The target is a rhodanese domain-containing protein from Sphingobacteriaceae.

Target sequence: MKKIIFKTFLAALVVISASLNSVAQTSPVAIPVPGLNNPWSNSQLLEPADLAANIKAGGTKTPLILNIGAVEDIKGAQHIGAVSNAETLEKLKKTVAALPKNTEIVIYCGCCPFAKCPNIRPAFNELIKAGFTNVKLLNLPTNLKTNWISKGYPLAKE

Starting minibinder: DELERRVEEAFERYQRGSFPSRRERYENLDFVLKVFFRQFPQYRDERSRRRVRREFRRLIDRL

Predicted complex (target, then binder):
């Protein structure tokens, strides 16, 4: 009786201790803090290769692609512009106002790493505030050149 | 002057934190310049383009 209860209690403590080992790592002062620059989960990110494949398939379920930065338009993208500008953010609001709230929307900045772009957070926050439930970010960890253009993925012709 | 200030802001936004090496900063300079001239079309004349490129190079070399 005592031994069986004690073993069960120790097994419960080990499980709890293992759960406590999932502590987030803190970076030293001399090292960048990547987690503070990327608040999005993998389910909120769309990989460039997957979007490019959707575009190349043509007429399949391609999401609404919004260019919310100062870079080239991806093929099929709607050009909004750099939404860190208040007038451009108003253009974004108007563009999406009549859309169903379950519309799949992909936003991209492309000037720089998406986590450092001044346009991504304002655009994302505005879409969530407007009630959209299916908003993703194009995962451009470097920029549009490196992660899209250099891969040969399709651009709008203009 | 305003051109230099705008180049410094663009360098901080598009270059300094994005690329860990001087080589990568030079390899991506043409793309960064394209983004810059989309934001500031008033600098698209040849003289201004040369000056902007020179200012970016100065900032890249300083690091």
């Amino acid at each position: 009786m005592k031994k069986i209860i004690f073993k069960t209690f120790l097994a419960a403590l080990v499980v709890i201790s293992a759960s406590l080992n999932s502590v987030a790592q803190t970076s030293p002062v001399a090292i960048p803090v990547p987690g503070l620059n990327n608040p999005w989960s993998n389910s909120q990110l769309l990989e460039p290769a997957d979007l490019a494949a959707n575009i190349k398939a043509g007429g399949t379920k391609t999401p609404l692609i919004l260019n919310i930065g100062a870079v080239e338009d991806i093929k099929g993208a709607q050009h909004i512009g750099a939404v860190s500008n208040a007038e451009t953010l108003e253009k974004l609001k108007k563009t999406v106002a009549a859309l169903p709230k379950n519309t799949e929307i992909v936003i991209y900045c492309g000037c720089c790493p998406f986590a450092k772009c001044p346009n991504i957070r304002p655009a994302f926050n505005e879409l969530i505030k407007a009630g959209f439930t299916n908003v993703k970010l194009l995962n451009l960890p470097t920029n549009l050149k490196t992660n899209w253009i250099s891969k040969g993925y399709p651009l709008a012709k203009e | 002057d305003e051109l230099e200030r705008r180049v410094e802001e663009a360098f901080e936004r598009y270059q300094r934190g994005s690329f860990p090496s001087r080589r990568e900063r030079y390899e991506n300079l043409d793309f960064v310049l394209k983004v810059f001239f989309r934001q500031f079309p008033q600098y698209r004349d040849e003289r201004s383009r040369r000056r902007v490129r020179r200012e970016f190079r100065r900032l890249i070399d300083r690091l």

All complexes here are modeled, so both structures and binding outcomes are predictions rather than measurements.

Problem 1. How does Y14N+F31V+R38A affect the starting baseline?

Solution. Predicted affinity decreases sharply, and no reliable pose emerges. In the baseline, Y14 rests against target C111 and C112, F31 against target N143, L144 and K145, and R38 hydrogen-bonds to the backbone of target A70 and V71. Shrinking all three probably removes too much contact surface.

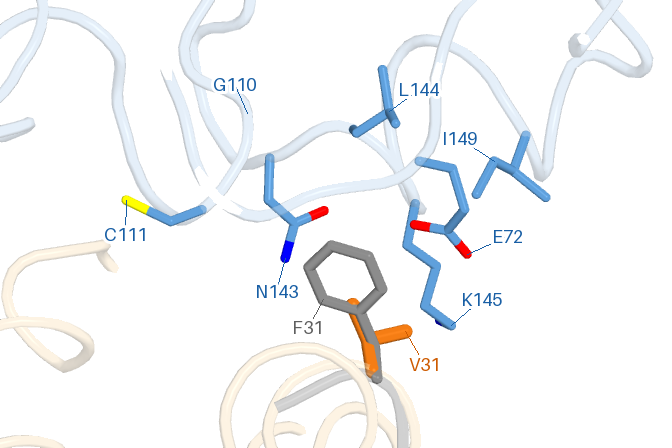
F31V is overlaid on the baseline pose near target N143, L144 and K145, with the old side chain gray, the new orange and target residues blue. These views use one predicted model apiece and draw its polar contacts as dashes; a bond that most other predictions lack is treated as absent in the text.

Problem 2. What does F31T+R38Y do?

Solution. The predicted effect is strongly negative, with an uncertain pose. In the binder's second helix, threonine cannot match the broad F31 ring, and tyrosine lacks the charge and flexible hydrogen-bond donors of R38. Either loss could matter.

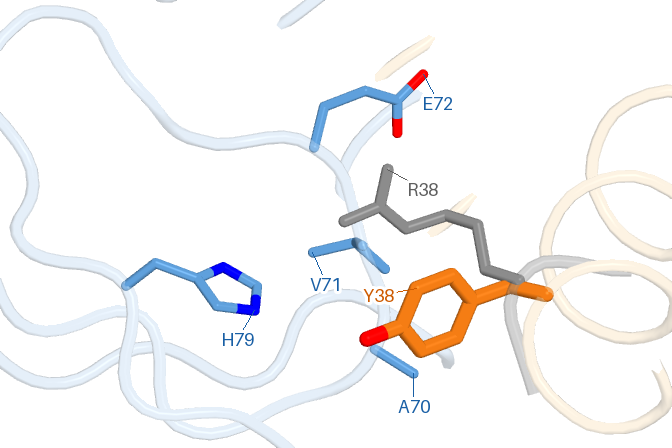
R38Y is overlaid on the baseline pose beside target A70, V71 and E72.

Problem 3. How does Y14L+N28T fare?

Solution. It is predicted to bind far more weakly and cannot be placed reliably. Leucine removes the first-helix ring lying against the target cysteines, while the shorter threonine may miss the hydrogen bond from binder N28 to target K145.

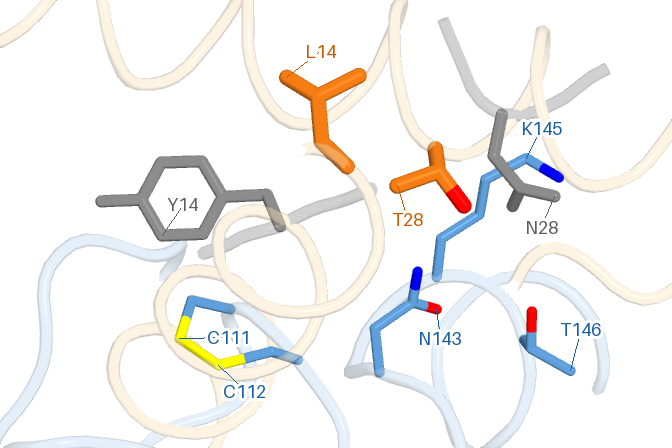
Y14L+N28T is overlaid on the baseline pose near target C111, C112 and K145.

Problem 4. What follows from K34E+R38F?

Solution. The pair is computed to be highly unfavorable, leaving the pose unresolved. Binder K34 forms a salt bridge with target E72, which glutamate would likely repel. Phenylalanine also cannot supply the side-chain hydrogen bonds of R38.

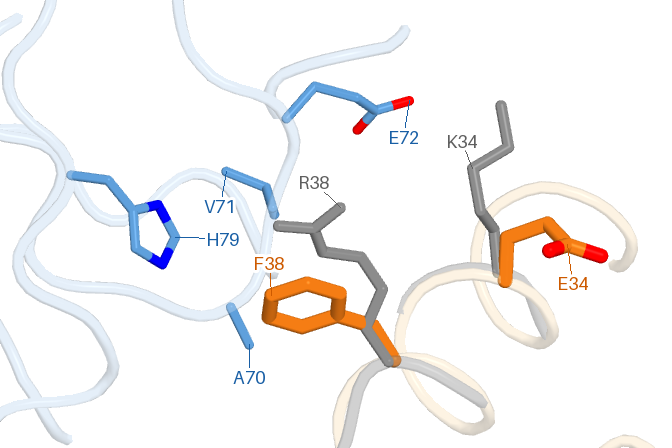
K34E+R38F is overlaid on the baseline pose beside target V71 and E72.

Problem 5. What is the effect of E27D+F31V?

Solution. Predicted affinity decreases greatly, and the placement is uncertain. Binder E27 only grazes target K145 and aspartate keeps its charge, so losing the F31 ring is the likelier cause, although neither mutation is tested alone.

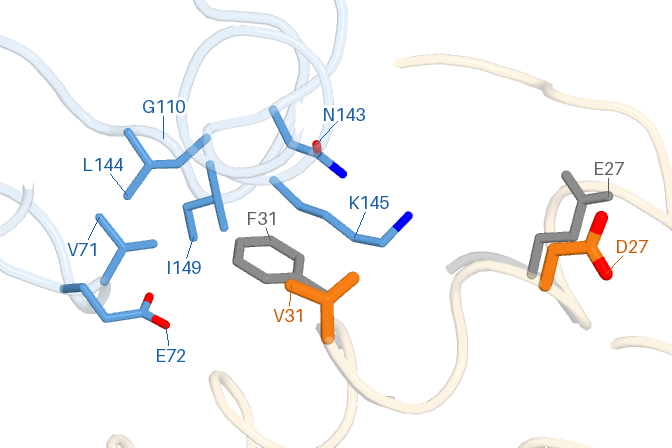
E27D+F31V is overlaid on the baseline pose near target L144 and K145.

Problem 6. How does R13Q+G17D compare with the baseline?

Solution. It is predicted to bind more tightly and becomes the baseline. In the first helix, Q13 keeps the contact R13 made with target P118, adds target C112, and hydrogen-bonds with target K116 through backbone groups. Loop residue D17, like the glycine, only brushes K116, and now target V33 too. Binder N28 gains a hydrogen bond to target N143. Less positive charge near K116 may help, but the mutations cannot be credited separately.

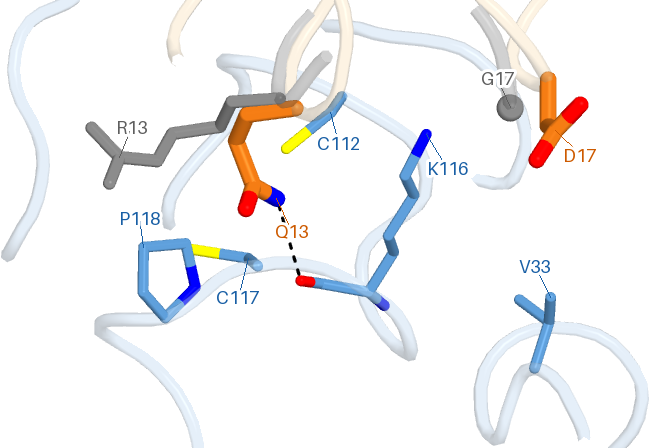
R13Q+G17D is shown with target V33, C112, K116 and P118.

Problem 7. What does F31Y+R38Y+Q39E do to this baseline?

Solution. Predicted affinity decreases, and the pose shifts. Y31 hydrogen-bonds to target E72 but leaves target L144. Y38 still touches target A70 but lacks the arginine's bond to that backbone and its salt bridge with E72, while E39 loses hold of A70. Binder Q13 gives up its bonds to target K116, and gains elsewhere apparently do not compensate.

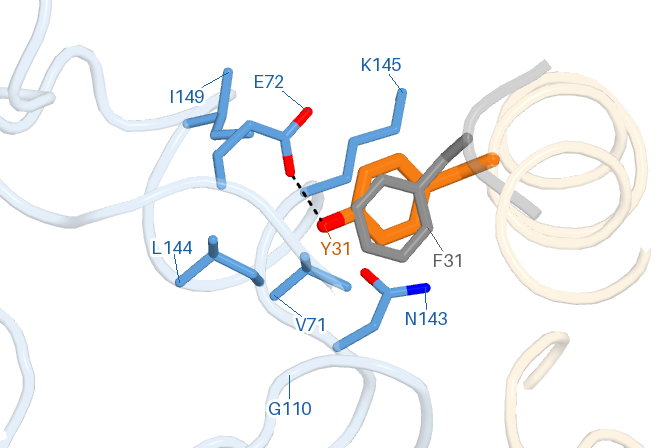
F31Y is shown among target V71, E72, L144 and K145.

Problem 8. How does E12Q+S18A+E27G fare?

Solution. The predicted effect is strongly negative, with no dependable pose. Binder E12 bonds to target K116 through its backbone, S18 sits against target P113, and E27 skims target K145. These modest contacts do not readily explain the drop, though lost negative charge near lysines or a helix loosened by glycine might.

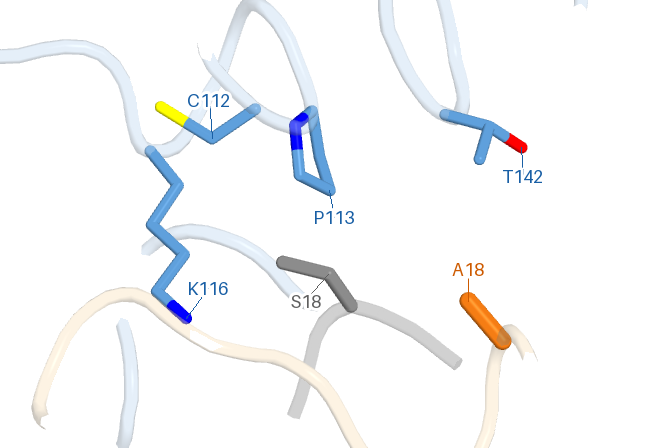
S18A is overlaid on the baseline pose beside target P113.

Problem 9. What happens with E27H+K34R+Q39H?

Solution. This variant is predicted to bind much more weakly, and its placement is unclear. In this baseline, E27 and K34 only graze target K145 and E72 respectively, while Q39 lies against target A70. Bulkier side chains may fit poorly, but the contacts identify no single cause.

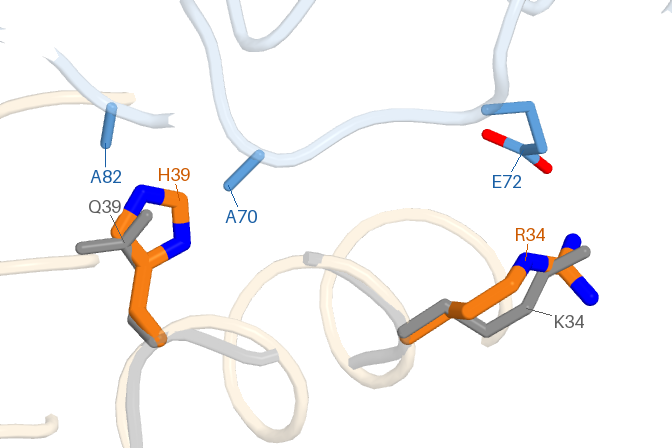
K34R+Q39H is overlaid on the baseline pose near target A70 and E72.

Problem 10. What does F19Y+R23E do?

Solution. It is computed to be very unfavorable. Loop residue Y19 keeps the ring contact with target T142 and adds a hydrogen bond to target N143, and binder position 23 makes no lasting contact before or after. However, binder F31 loses target L144 and Q39 loses target A70, suggesting a poorer fit elsewhere.

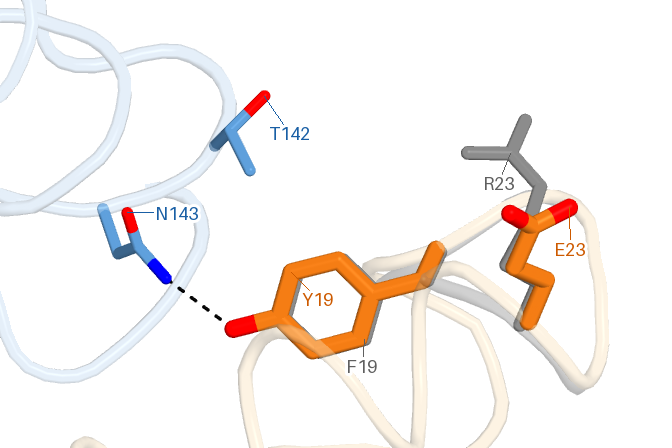
F19Y+R23E is shown with target T142 and N143.

Problem 11. How does E12Q+F31M+R38I fare?

Solution. Predicted affinity decreases steeply, with no trustworthy pose. Q12 retains the backbone that bonds to target K116, but methionine lacks the flat F31 ring, and isoleucine cannot form the R38 salt bridge with target E72. Hydrophobicity alone seems insufficient at these two binder positions.

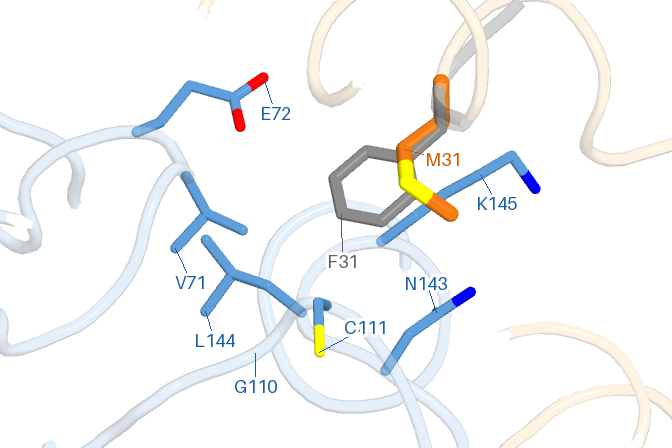
F31M is overlaid on the baseline pose among target V71, N143, L144 and K145.

Problem 12. What is the effect of F19Y+V35I?

Solution. The predicted effect is large and negative. Y19 bonds to target N143 but leaves target T142. The larger I35 presses against target V71 and C111, which valine only brushed, while binder Q13 loses target C112 and K116. The added bulk may unsettle the fit, but that is uncertain.

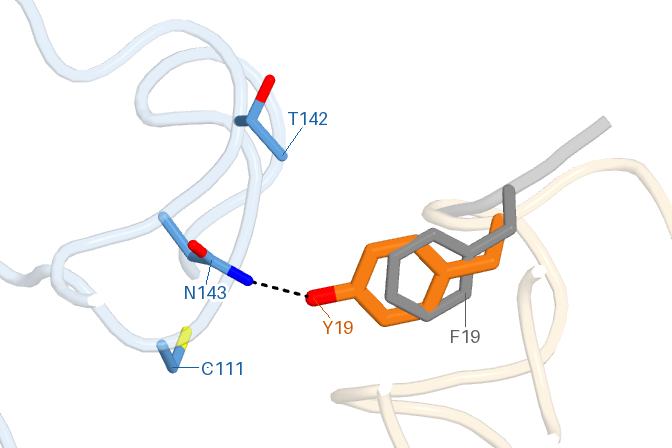
F19Y is shown near target T142 and N143, with the old binder overlaid on the new pose.

Problem 13. What follows from Q15W+F19Y+R25Y?

Solution. The variant is predicted to bind far more tightly and becomes the baseline. Q15 had no stable contact, whereas W15 hydrogen-bonds to the target C111 backbone, presumably through its indole NH. Y19 lies against target P113 and T142 and bonds to both the T142 backbone and target N143. Binder position 25 remains without lasting contact.

Binder Y14 gains target P118, and F31 and V35 settle against C111, although Q13 loses target C112 and K116. Since F19Y also occurs in unfavorable steps 10 and 12, any benefit from it seems to depend on accompanying mutations.

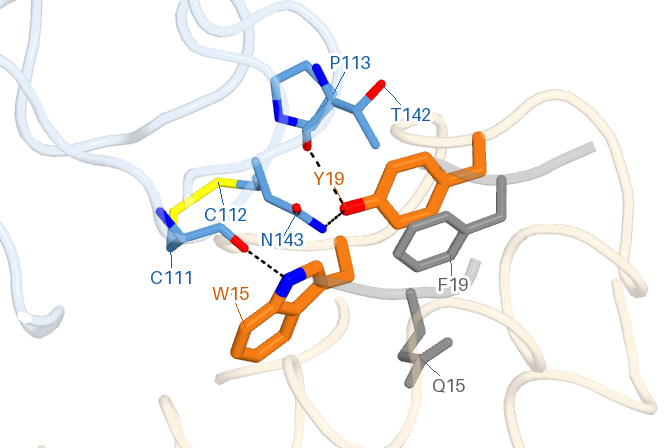
Q15W+F19Y is shown with target C111, P113, T142 and N143.

Problem 14. What does R38Y+Q39H do to this baseline?

Solution. The pair is computed to be strongly unfavorable. Y38 trades the arginine's contacts with target V71 and E72 for target A70, while H39 leaves A70 and merely skims target A82. Binder Y14 also loses target C112, and Y19 its bond to the target T142 backbone, so the disturbance appears to spread.

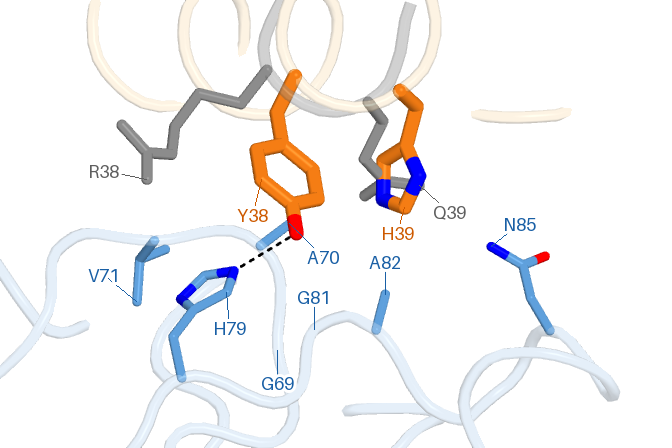
R38Y+Q39H is shown near target A70, V71 and A82.

Problem 15. How does Q13F+W15F fare?

Solution. Predicted affinity decreases sharply. F13 keeps target P118 and adds target S84 and a backbone bond to target K116. However, the F15 ring has no donor for the target C111 backbone, and binder Y14 and Y19 lose target C112 and T142 respectively. These losses plausibly outweigh the gains.

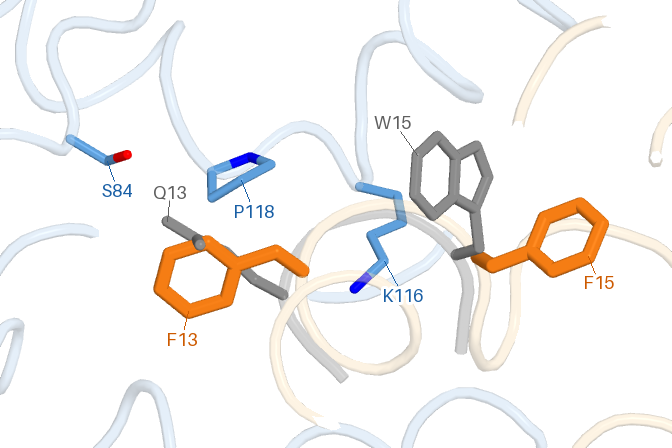
Q13F+W15F is shown near target S84, K116 and P118, with the old binder overlaid on the new pose.

Problem 16. What happens with K34Q+Q39D?

Solution. It is predicted to bind more weakly. Neutral Q34 loses the salt bridge to target E72, and the shorter D39 scarcely reaches target A70. Binder R38 picks up a bridge to E72, which may limit the damage.

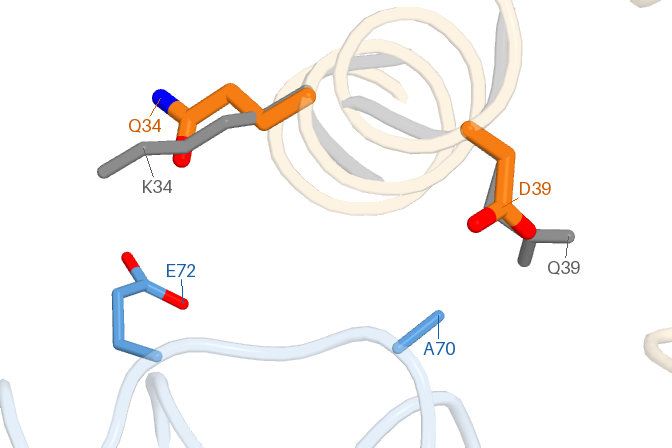
K34Q+Q39D is shown near target A70 and E72, with the old binder overlaid on the new pose.

Problem 17. What is the effect of D17E+N28M+F31I?

Solution. The predicted effect is strongly negative, and the pose is unresolved. Binder D17 only brushes target K116, so the other mutations are likelier causes. Methionine cannot replace the N28 hydrogen bond to target N143, and isoleucine probably cannot span target V71, C111, N143, L144 and K145 as F31 does.

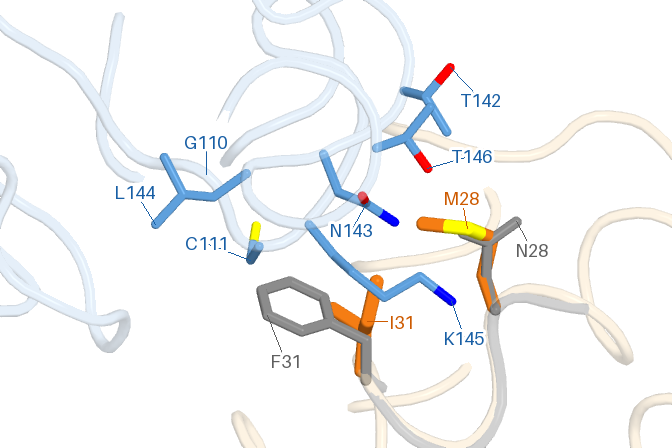
N28M+F31I is overlaid on the baseline pose near target C111, N143, L144 and K145.

The best design comes from step 13 and carries R13Q+Q15W+G17D+F19Y+R25Y. It is predicted to bind far more tightly than the start, with a confidently modeled interface.

Final sequence: DELERRVEEAFEQYWRDSYPSRREYYENLDFVLKVFFRQFPQYRDERSRRRVRREFRRLIDRL

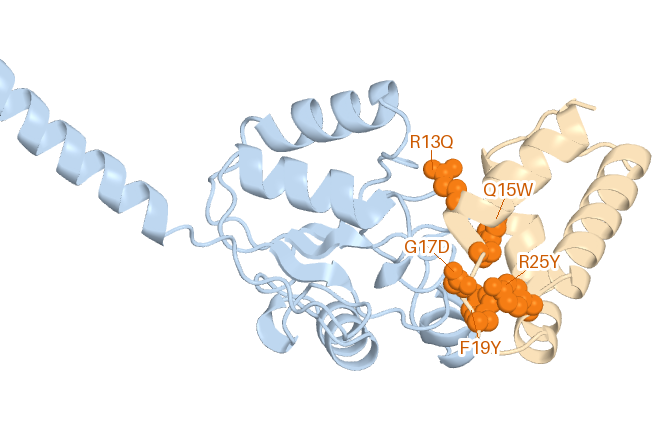
The final complex shows the target in pale blue and the binder in pale orange, with side chains that differ from the start as orange spheres.

The predictions favor aromatic binder residues at the core: Y14 against target C111, C112 and P118, and F31 against target V71, C111 and N143 through K145. They also favor rings that donate hydrogen bonds, with W15 reaching the target C111 backbone and Y19 reaching target T142 and N143. Polar N28 suits target N143, while positive K34 and R38 suit the region around target E72. Binder Q13, S18, V35 and Q39 complete the fit at target P118, P113, C111 and A70 respectively.

The predictions disfavor removing the rings at binder positions 14 and 31, removing positive charge at 34 or 38, and placing acids or histidine at 39. Every step combines mutations, so these preferences remain inferences about individual positions.